Target, a cupin domain-containing protein from an unclassified Streptomyces (possibly one domain of it): MEAYEHHFEPGRGERGWFEHPGEDFLYVLEGEILLEVEGEEPLALRAGQSAHHRGEVPHRCRLGGPDGARTLLVIAGS

Starting nanobody (VHH): QVQLQESGGGLVQAGGSLRLSCAKSGRTVRIYAMGWFRQAPGKEREFVAAISGRGLITNYADSVKGRFTILRDKGMNTAYLQMNSLEPEDTAVYYCAATTAPRWSRDKFNFWGQGTQVTVSS

The site ran along the target's strands and the acidic loop from Glu38 to Pro42. Residues are numbered sequentially along each chain, not by an antibody scheme. The nanobody's CDR2 gathered around target Glu40, laid Ile57 on target Leu35, Val37 and Leu43, and paired the backbone of Thr58 with target His52. In CDR3, Trp104 hydrogen-bonded to the target backbone at Glu41, Pro42 and Ala44, while Arg103 and Asp107 formed salt bridges with target Glu32 and Arg46, respectively. All structures and binding outcomes here were computed, and none was measured. Every swap was in the nanobody.

Gly55Glu/Pro102Lys/Arg103Gly left predicted affinity about level with the starting design and was not kept. Glu55 preserved the backbone hydrogen bond to target Glu40, and Lys102 rested against target Glu41, which proline had only grazed. Gly103 gave up the salt bridge to target Glu32 and the contacts with Leu34 and Gly64, making a backbone hydrogen bond to Glu41 instead. Gains and losses may have cancelled.

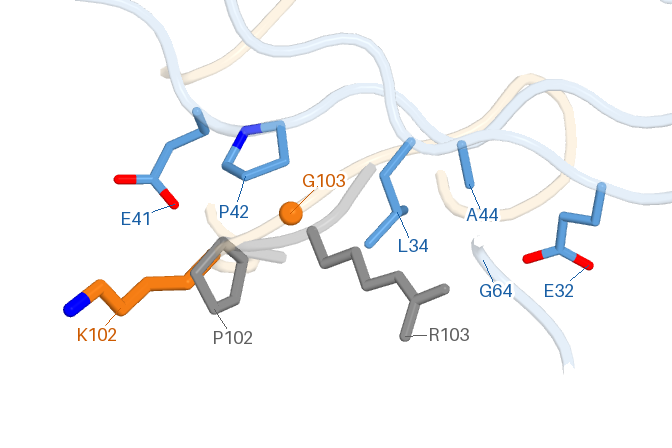
Arg103Gly and Pro102Lys near target Glu32, Leu34 and Glu41, with old side chains gray, new ones orange and target residues blue. The close-ups each come from a single predicted structure, whose polar contacts are dashed; the discussion ignores those that don't recur across predictions.

With Tyr32Leu/Ser52Tyr/Ser105Arg, predicted binding was far weaker, and no reliable pose emerged. Tyr32 in CDR1 had lain against target Glu41, Ser52 had hydrogen-bonded to Glu40, and Ser105 had sat against Ala44. Replacing two small interface residues with large ones may have crowded the site, although the three swaps could not be separated.

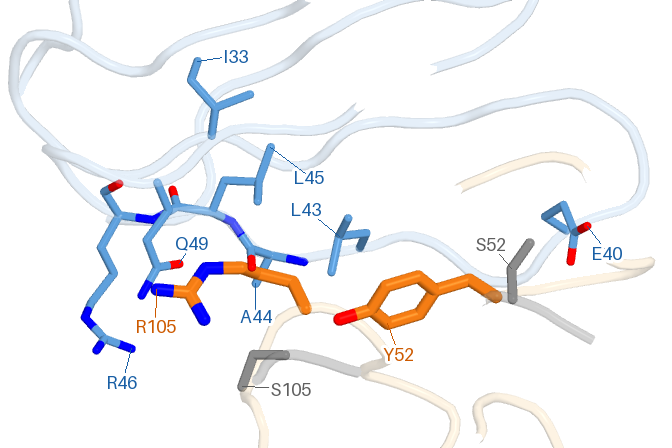
Ser105Arg and Ser52Tyr, overlaid on the earlier pose, near target Glu40, Ala44 and Arg46.

Ile57Thr/Ser105Lys was predicted to be severely damaging, leaving the complex without a dependable structure. Threonine offered less nonpolar surface than isoleucine to the target's Leu35, Val37 and Leu43. Lysine put a long, charged chain where serine had met target Ala44. Either could have accounted for the loss.

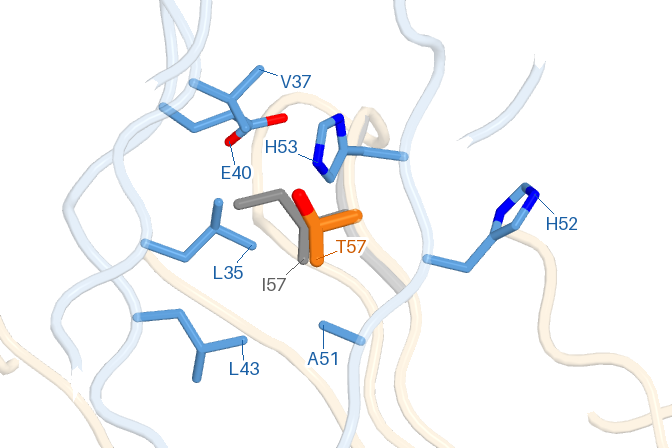
Ile57Thr, overlaid on the earlier pose, beside target Leu35, Val37 and Leu43.

Gly53Ser/Pro102Arg outperformed the starting design in silico and became the best design so far. Ser53 retained glycine's backbone hydrogen bond to target Glu40 and added another through its hydroxyl, while the nanobody's Leu56 gained contact with target Val57. Arg102, like proline, only brushed target Glu41 and Pro42. The extra hydrogen bond and a positive charge near the acidic loop were both plausible contributors.

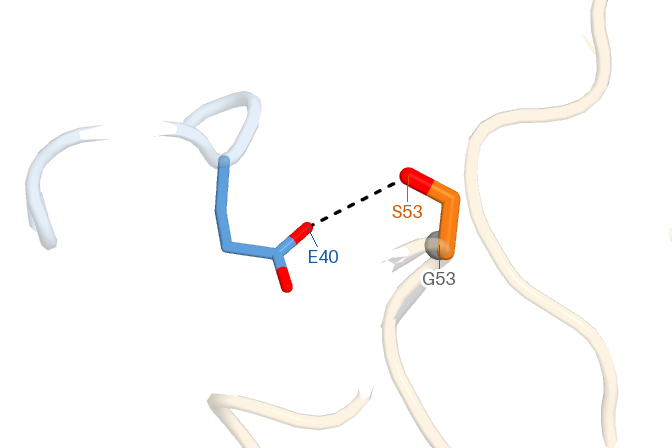
Gly53Ser beside target Glu40.

Predicted affinity fell sharply with Arg54Tyr/Ile57Val, and the nanobody could not be placed with confidence. Its Arg54 had lain along target Gly39 and Glu40, hydrogen-bonding to the backbone of Gly39. Tyrosine may have fitted that loop poorly, and valine, one carbon smaller than isoleucine, may have underfilled the target's hydrophobic patch.

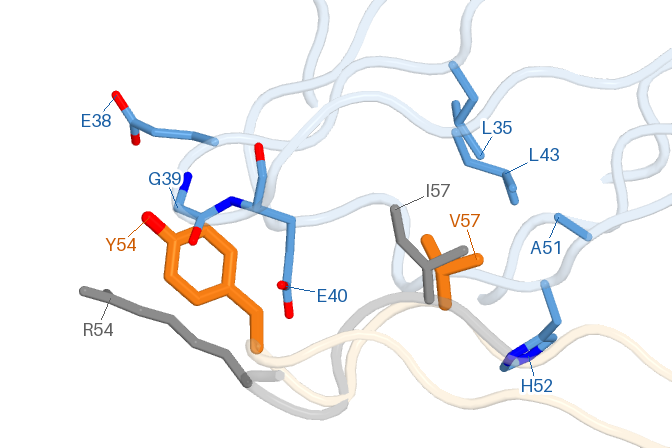
Ile57Val and Arg54Tyr, overlaid on the earlier pose, near target Leu35, Gly39, Glu40 and Leu43.

Gly55Tyr/Leu56Val/Asn59Arg underperformed badly in silico and also gave no trustworthy pose. The backbones of Gly55 and Leu56 had both bonded to target Glu40, Leu56 had touched target Val37 and Val57, and Asn59 had rested on Ala51. A ring followed by a beta-branched residue might have distorted the CDR2 turn, and arginine might have suited the nonpolar surface at Ala51 poorly.

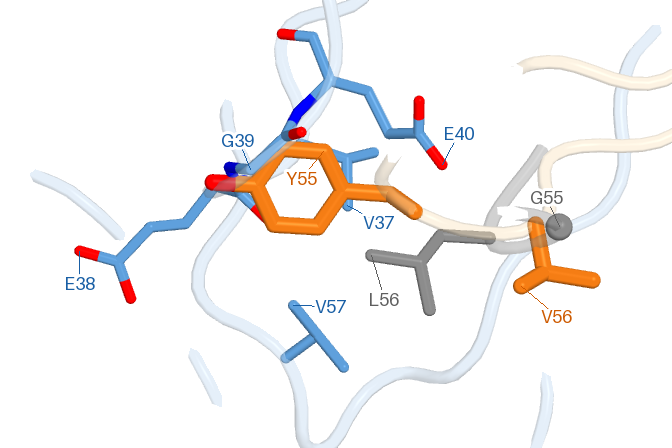
Leu56Val and Gly55Tyr, overlaid on the earlier pose, near target Val37, Glu40 and Val57.

For Val29Ser/Arg30Lys/Thr100Asp, predicted affinity increased, and all three swaps were carried forward into the best design so far. Positions 29 and 30 in CDR1 and 100 in CDR3 made no consistent contact with the target before or after. The contacts therefore did not explain the gain, though an indirect effect on loop shape was possible.

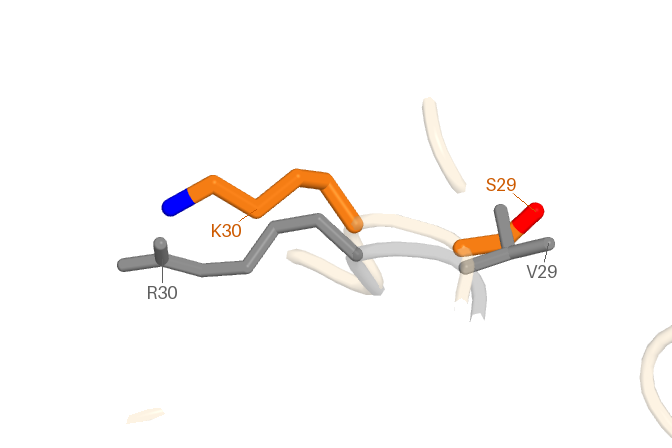
Val29Ser and Arg30Lys, with no target residue close enough to be drawn.

Thr58Ser/Arg106Phe produced a large decrease in predicted affinity. Ser58 kept the backbone pairing with target His52. Phe106 left target Gln49, where arginine had rested, for Leu43, Leu45 and Ala51, and the nanobody's Asn59 gained a hydrogen bond to the backbone of target Ser50. These contacts looked favorable and did not account for the result, a reminder that added hydrophobic contact need not improve a design.

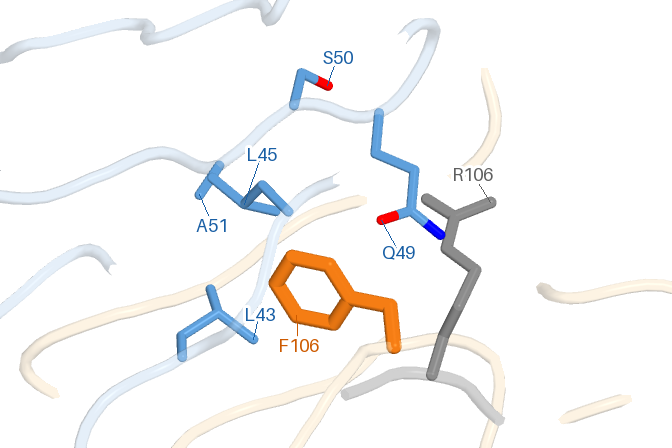
Arg106Phe among target Leu43, Leu45, Gln49 and Ala51.

Arg54Tyr/Arg103Phe made predicted binding much weaker, with no convincing arrangement of the two proteins. One arginine had lain on target Gly39 and Glu40, and the other had formed the salt bridge to Glu32. That bridge had been lost in Gly55Glu/Pro102Lys/Arg103Gly without a net penalty, so the bulk of the rings seemed a likelier cause. Tyr54 had now appeared in two variants without a settled pose, though never alone.

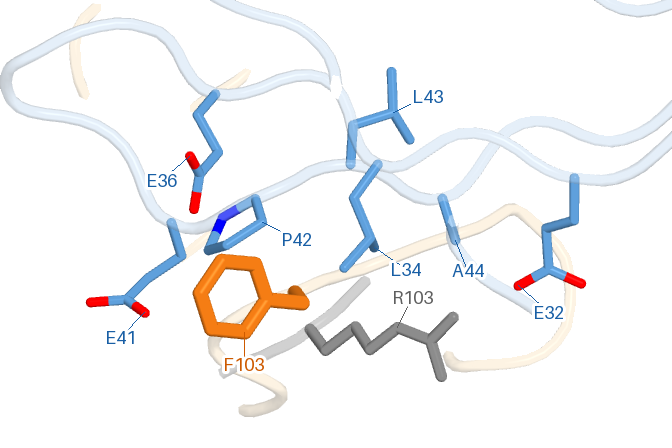
Arg103Phe, overlaid on the earlier pose, near target Glu32, Leu34 and Pro42.

Asn59Leu/Arg103Leu was predicted to be advantageous and became the best design so far. Leu59 kept the contact with target Ala51 and extended to Leu43, putting a nonpolar side chain on a nonpolar surface. Leu103 traded arginine's contacts with target Glu32, Leu34 and Gly64 for packing against Pro42. Elsewhere, the nanobody's Tyr60 settled against target His52, and its Asp107 gained a hydrogen bond to Gln49. The new packing apparently outweighed the lost salt bridge, but neither leucine could be credited alone.

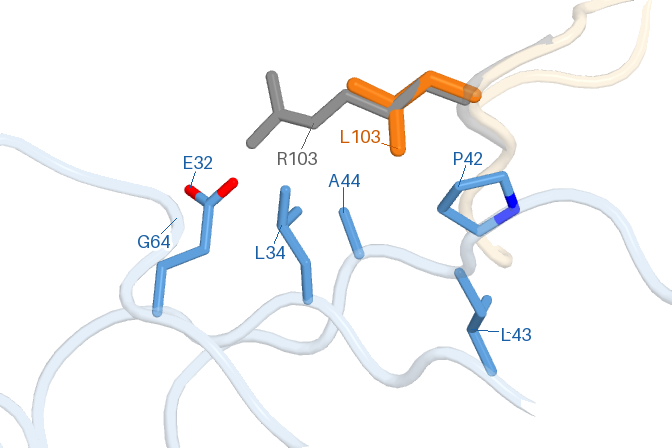
Arg103Leu near target Glu32, Leu34 and Pro42.

Predicted affinity fell steeply for Gly55Pro/Arg102Trp, which yielded no credible pose. Proline lacks an amide hydrogen, so it could not have donated the backbone hydrogen bond that Gly55 made to target Glu40. Tryptophan replaced a flexible, positive side chain, by then resting on target Glu41, with a large neutral ring.

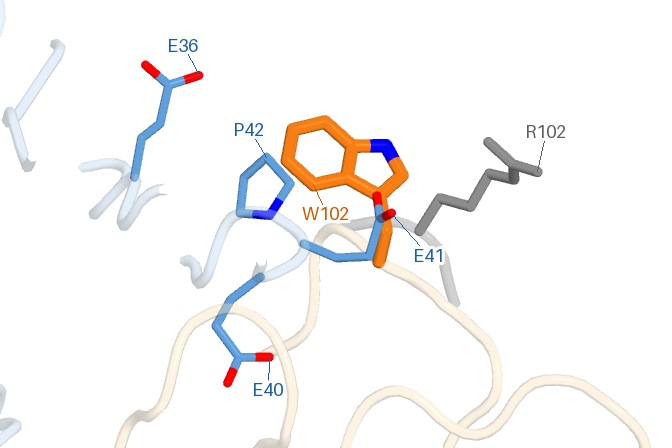
Arg102Trp, overlaid on the earlier pose, near target Glu41 and Pro42.

Ile57Val/Arg102Tyr strongly underperformed the best design so far in silico. Where isoleucine had touched target Leu35, Val37 and Glu40, valine reached only Val37, and the nanobody's Tyr60 lost contact with target His52. Tyr102 lay against target Glu41 and Pro42 but carried no positive charge. The thinner packing at 57 offered a likely explanation, though the tyrosine may have contributed.

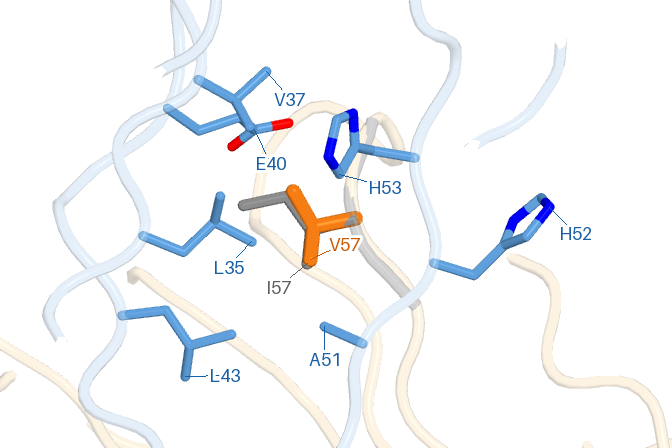
Ile57Val beside target Leu35, Val37 and Glu40.

Arg54Ser/Arg102Glu/Ser105Tyr was predicted to be highly damaging, and its binding mode was left uncertain. Serine was probably too short to repeat arginine's contacts with target Gly39, while Glu102 brought a negative charge toward target Glu41. Ser105 had only skimmed target Leu43 and Ala44, but tyrosine may have needed more room than that position offered.

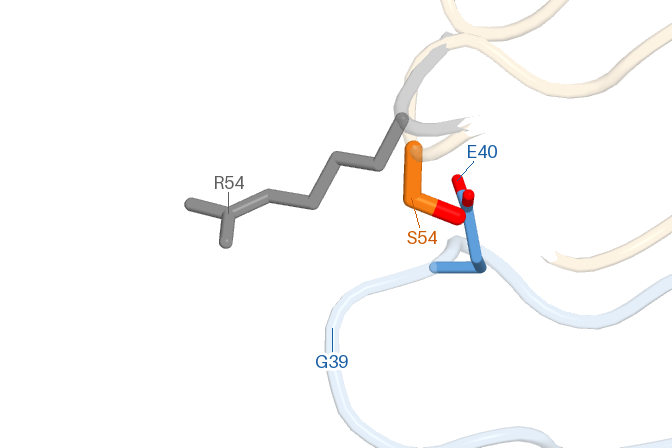
Arg54Ser, overlaid on the earlier pose, beside target Gly39 and Glu40.

With Leu59Met/Arg102Leu, predicted affinity decreased. Met59 maintained the contacts with target Leu43 and Ala51 and added Leu45, whereas Leu102 made only glancing contact with target Glu41 and Pro42. Losing arginine's packing and charge beside the acidic loop could explain the decline, as could a poorer fit of the more flexible methionine.

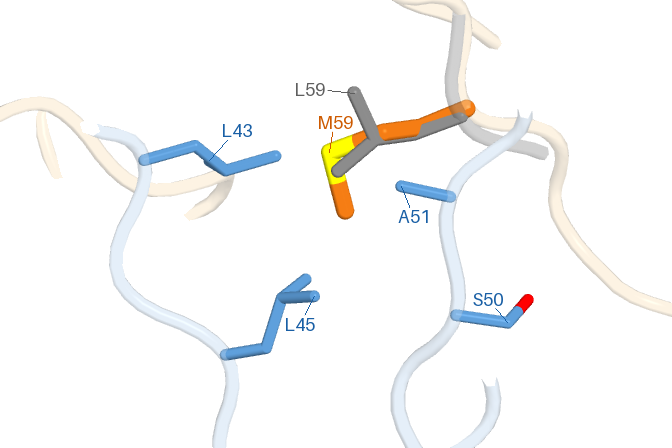
Leu59Met among target Leu43, Leu45 and Ala51.

Predicted binding was weaker for Gly55Ala/Leu56Glu/Leu103Gly. Positions 55 and 56 both kept their backbone hydrogen bonds to target Glu40. Glu56 formed a salt bridge with the target's own Arg54 but let go of target Val37 and Val57. Gly103 exchanged packing on target Pro42 for a backbone hydrogen bond to Glu41, and the nanobody's Tyr60 came away from target His52. The new polar interactions seemingly did not repay the lost packing.

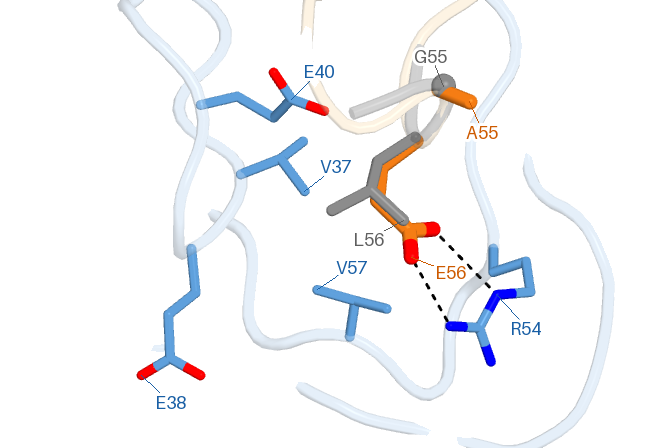
Leu56Glu and Gly55Ala near target Val37, Glu40, Arg54 and Val57.

Ser52Lys/Ile57Leu caused a large fall in predicted affinity, and no pose could be trusted. Lysine complemented the charge of target Glu40, but may have been too long to take over serine's close hydrogen bond. Leucine was as large and nonpolar as isoleucine, yet its different branching may have fitted target Leu35 and Val37 less well.

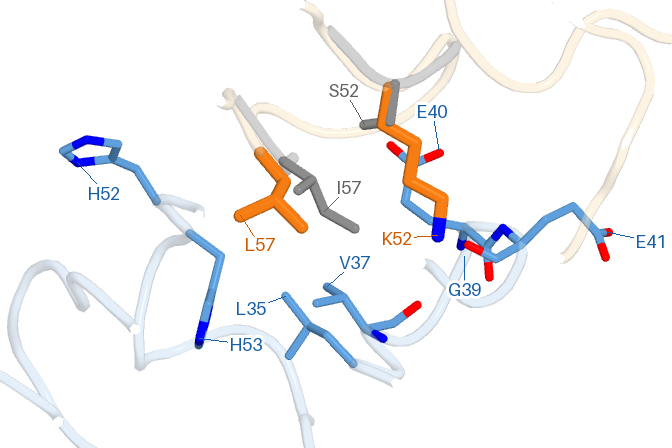
Ile57Leu and Ser52Lys, overlaid on the earlier pose, near target Leu35, Val37 and Glu40.

For Ile57Lys/Leu103Ile, predicted binding was far weaker. Lys57 stretched across target Leu35, Val37 and Leu43, formed a salt bridge with Glu40 and hydrogen-bonded to the backbone of Glu41. Ile103 stayed on target Pro42. However, the nanobody's Trp104 lost its own hydrogen bond to the Glu41 backbone, Ser52 no longer packed against target Glu40, and Tyr60 left His52. The lysine may have gained its contacts at its neighbors' expense, while paying to bury a charge.

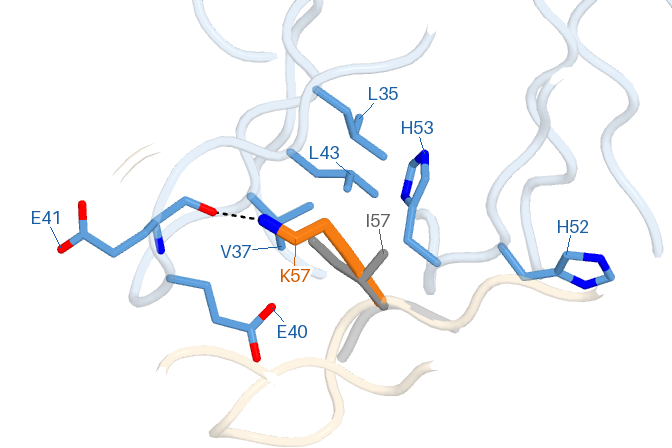
Ile57Lys among target Leu35, Val37, Glu40, Glu41 and Leu43.

Tyr32Ser/Arg54Glu/Thr58Asn was predicted to be tolerated, performing about as well as the best design so far without replacing it. Ser32 still touched target Glu41, and Asn58 kept the backbone pairing with target His52. Glu54 lost the contacts with target Gly39 but retained its packing and backbone hydrogen bond at Glu40, while the nanobody's Arg102 slipped off target Glu41. The tolerated charge reversal suggested that the backbone at 54 mattered more than its charge, and that lost charge alone had not caused the results with Tyr54 and Ser54.

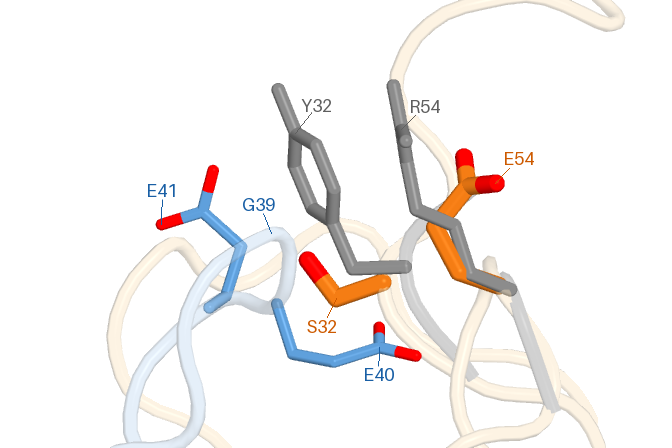
Arg54Glu and Tyr32Ser near target Gly39, Glu40 and Glu41.

The best design overall carried Val29Ser/Arg30Lys/Gly53Ser/Asn59Leu/Thr100Asp/Pro102Arg/Arg103Leu. Its predicted binding was far stronger than that of the starting nanobody, and its interface was modelled with confidence.

Final nanobody: QVQLQESGGGLVQAGGSLRLSCAKSGRTSKIYAMGWFRQAPGKEREFVAAISSRGLITLYADSVKGRFTILRDKGMNTAYLQMNSLEPEDTAVYYCAATDARLWSRDKFNFWGQGTQVTVSS

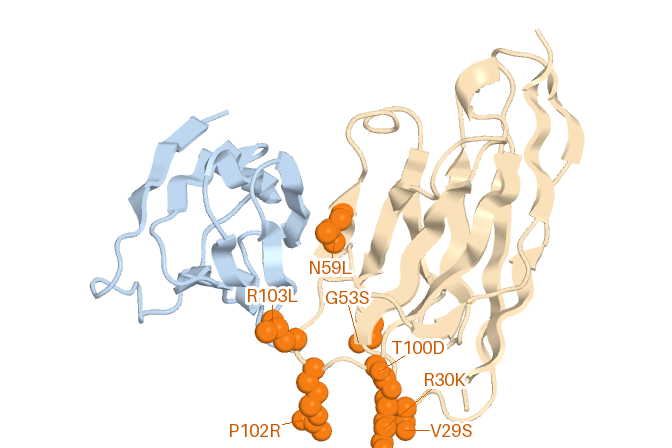
The whole final complex, with the target pale blue, the nanobody pale orange and the side chains that differ from the start as orange spheres.

The predictions favored a binder that held target Glu40 with the Ser52 hydroxyl and the backbone of residues 54 to 56, and paired backbones through residue 58 at target His52 and Trp104 at target Pro42 and Ala44. Trp104 and Asp107, which bridged to target Arg46, were never varied. Around these anchors they favored well-fitted aliphatic side chains: Leu56 on target Val37 and Val57, Ile57 on Leu35 and Val37, Leu59 on Leu43 and Ala51, and Leu103 on Pro42. Arginine was the preferred residue at 102, beside target Glu41. Serine at 53 arrived with it, although its hydrogen bonds were not evident in the final interface.

The predictions disfavored every variant that replaced Ile57 or enlarged Ser52 or Ser105, along with those carrying proline at 55 or an aromatic ring at 54, 55, 102, 103 or 106. Because swaps always came in groups, these preferences remained inferences. New salt bridges were no reliable gain on this target when they came at the cost of existing packing or backbone hydrogen bonds.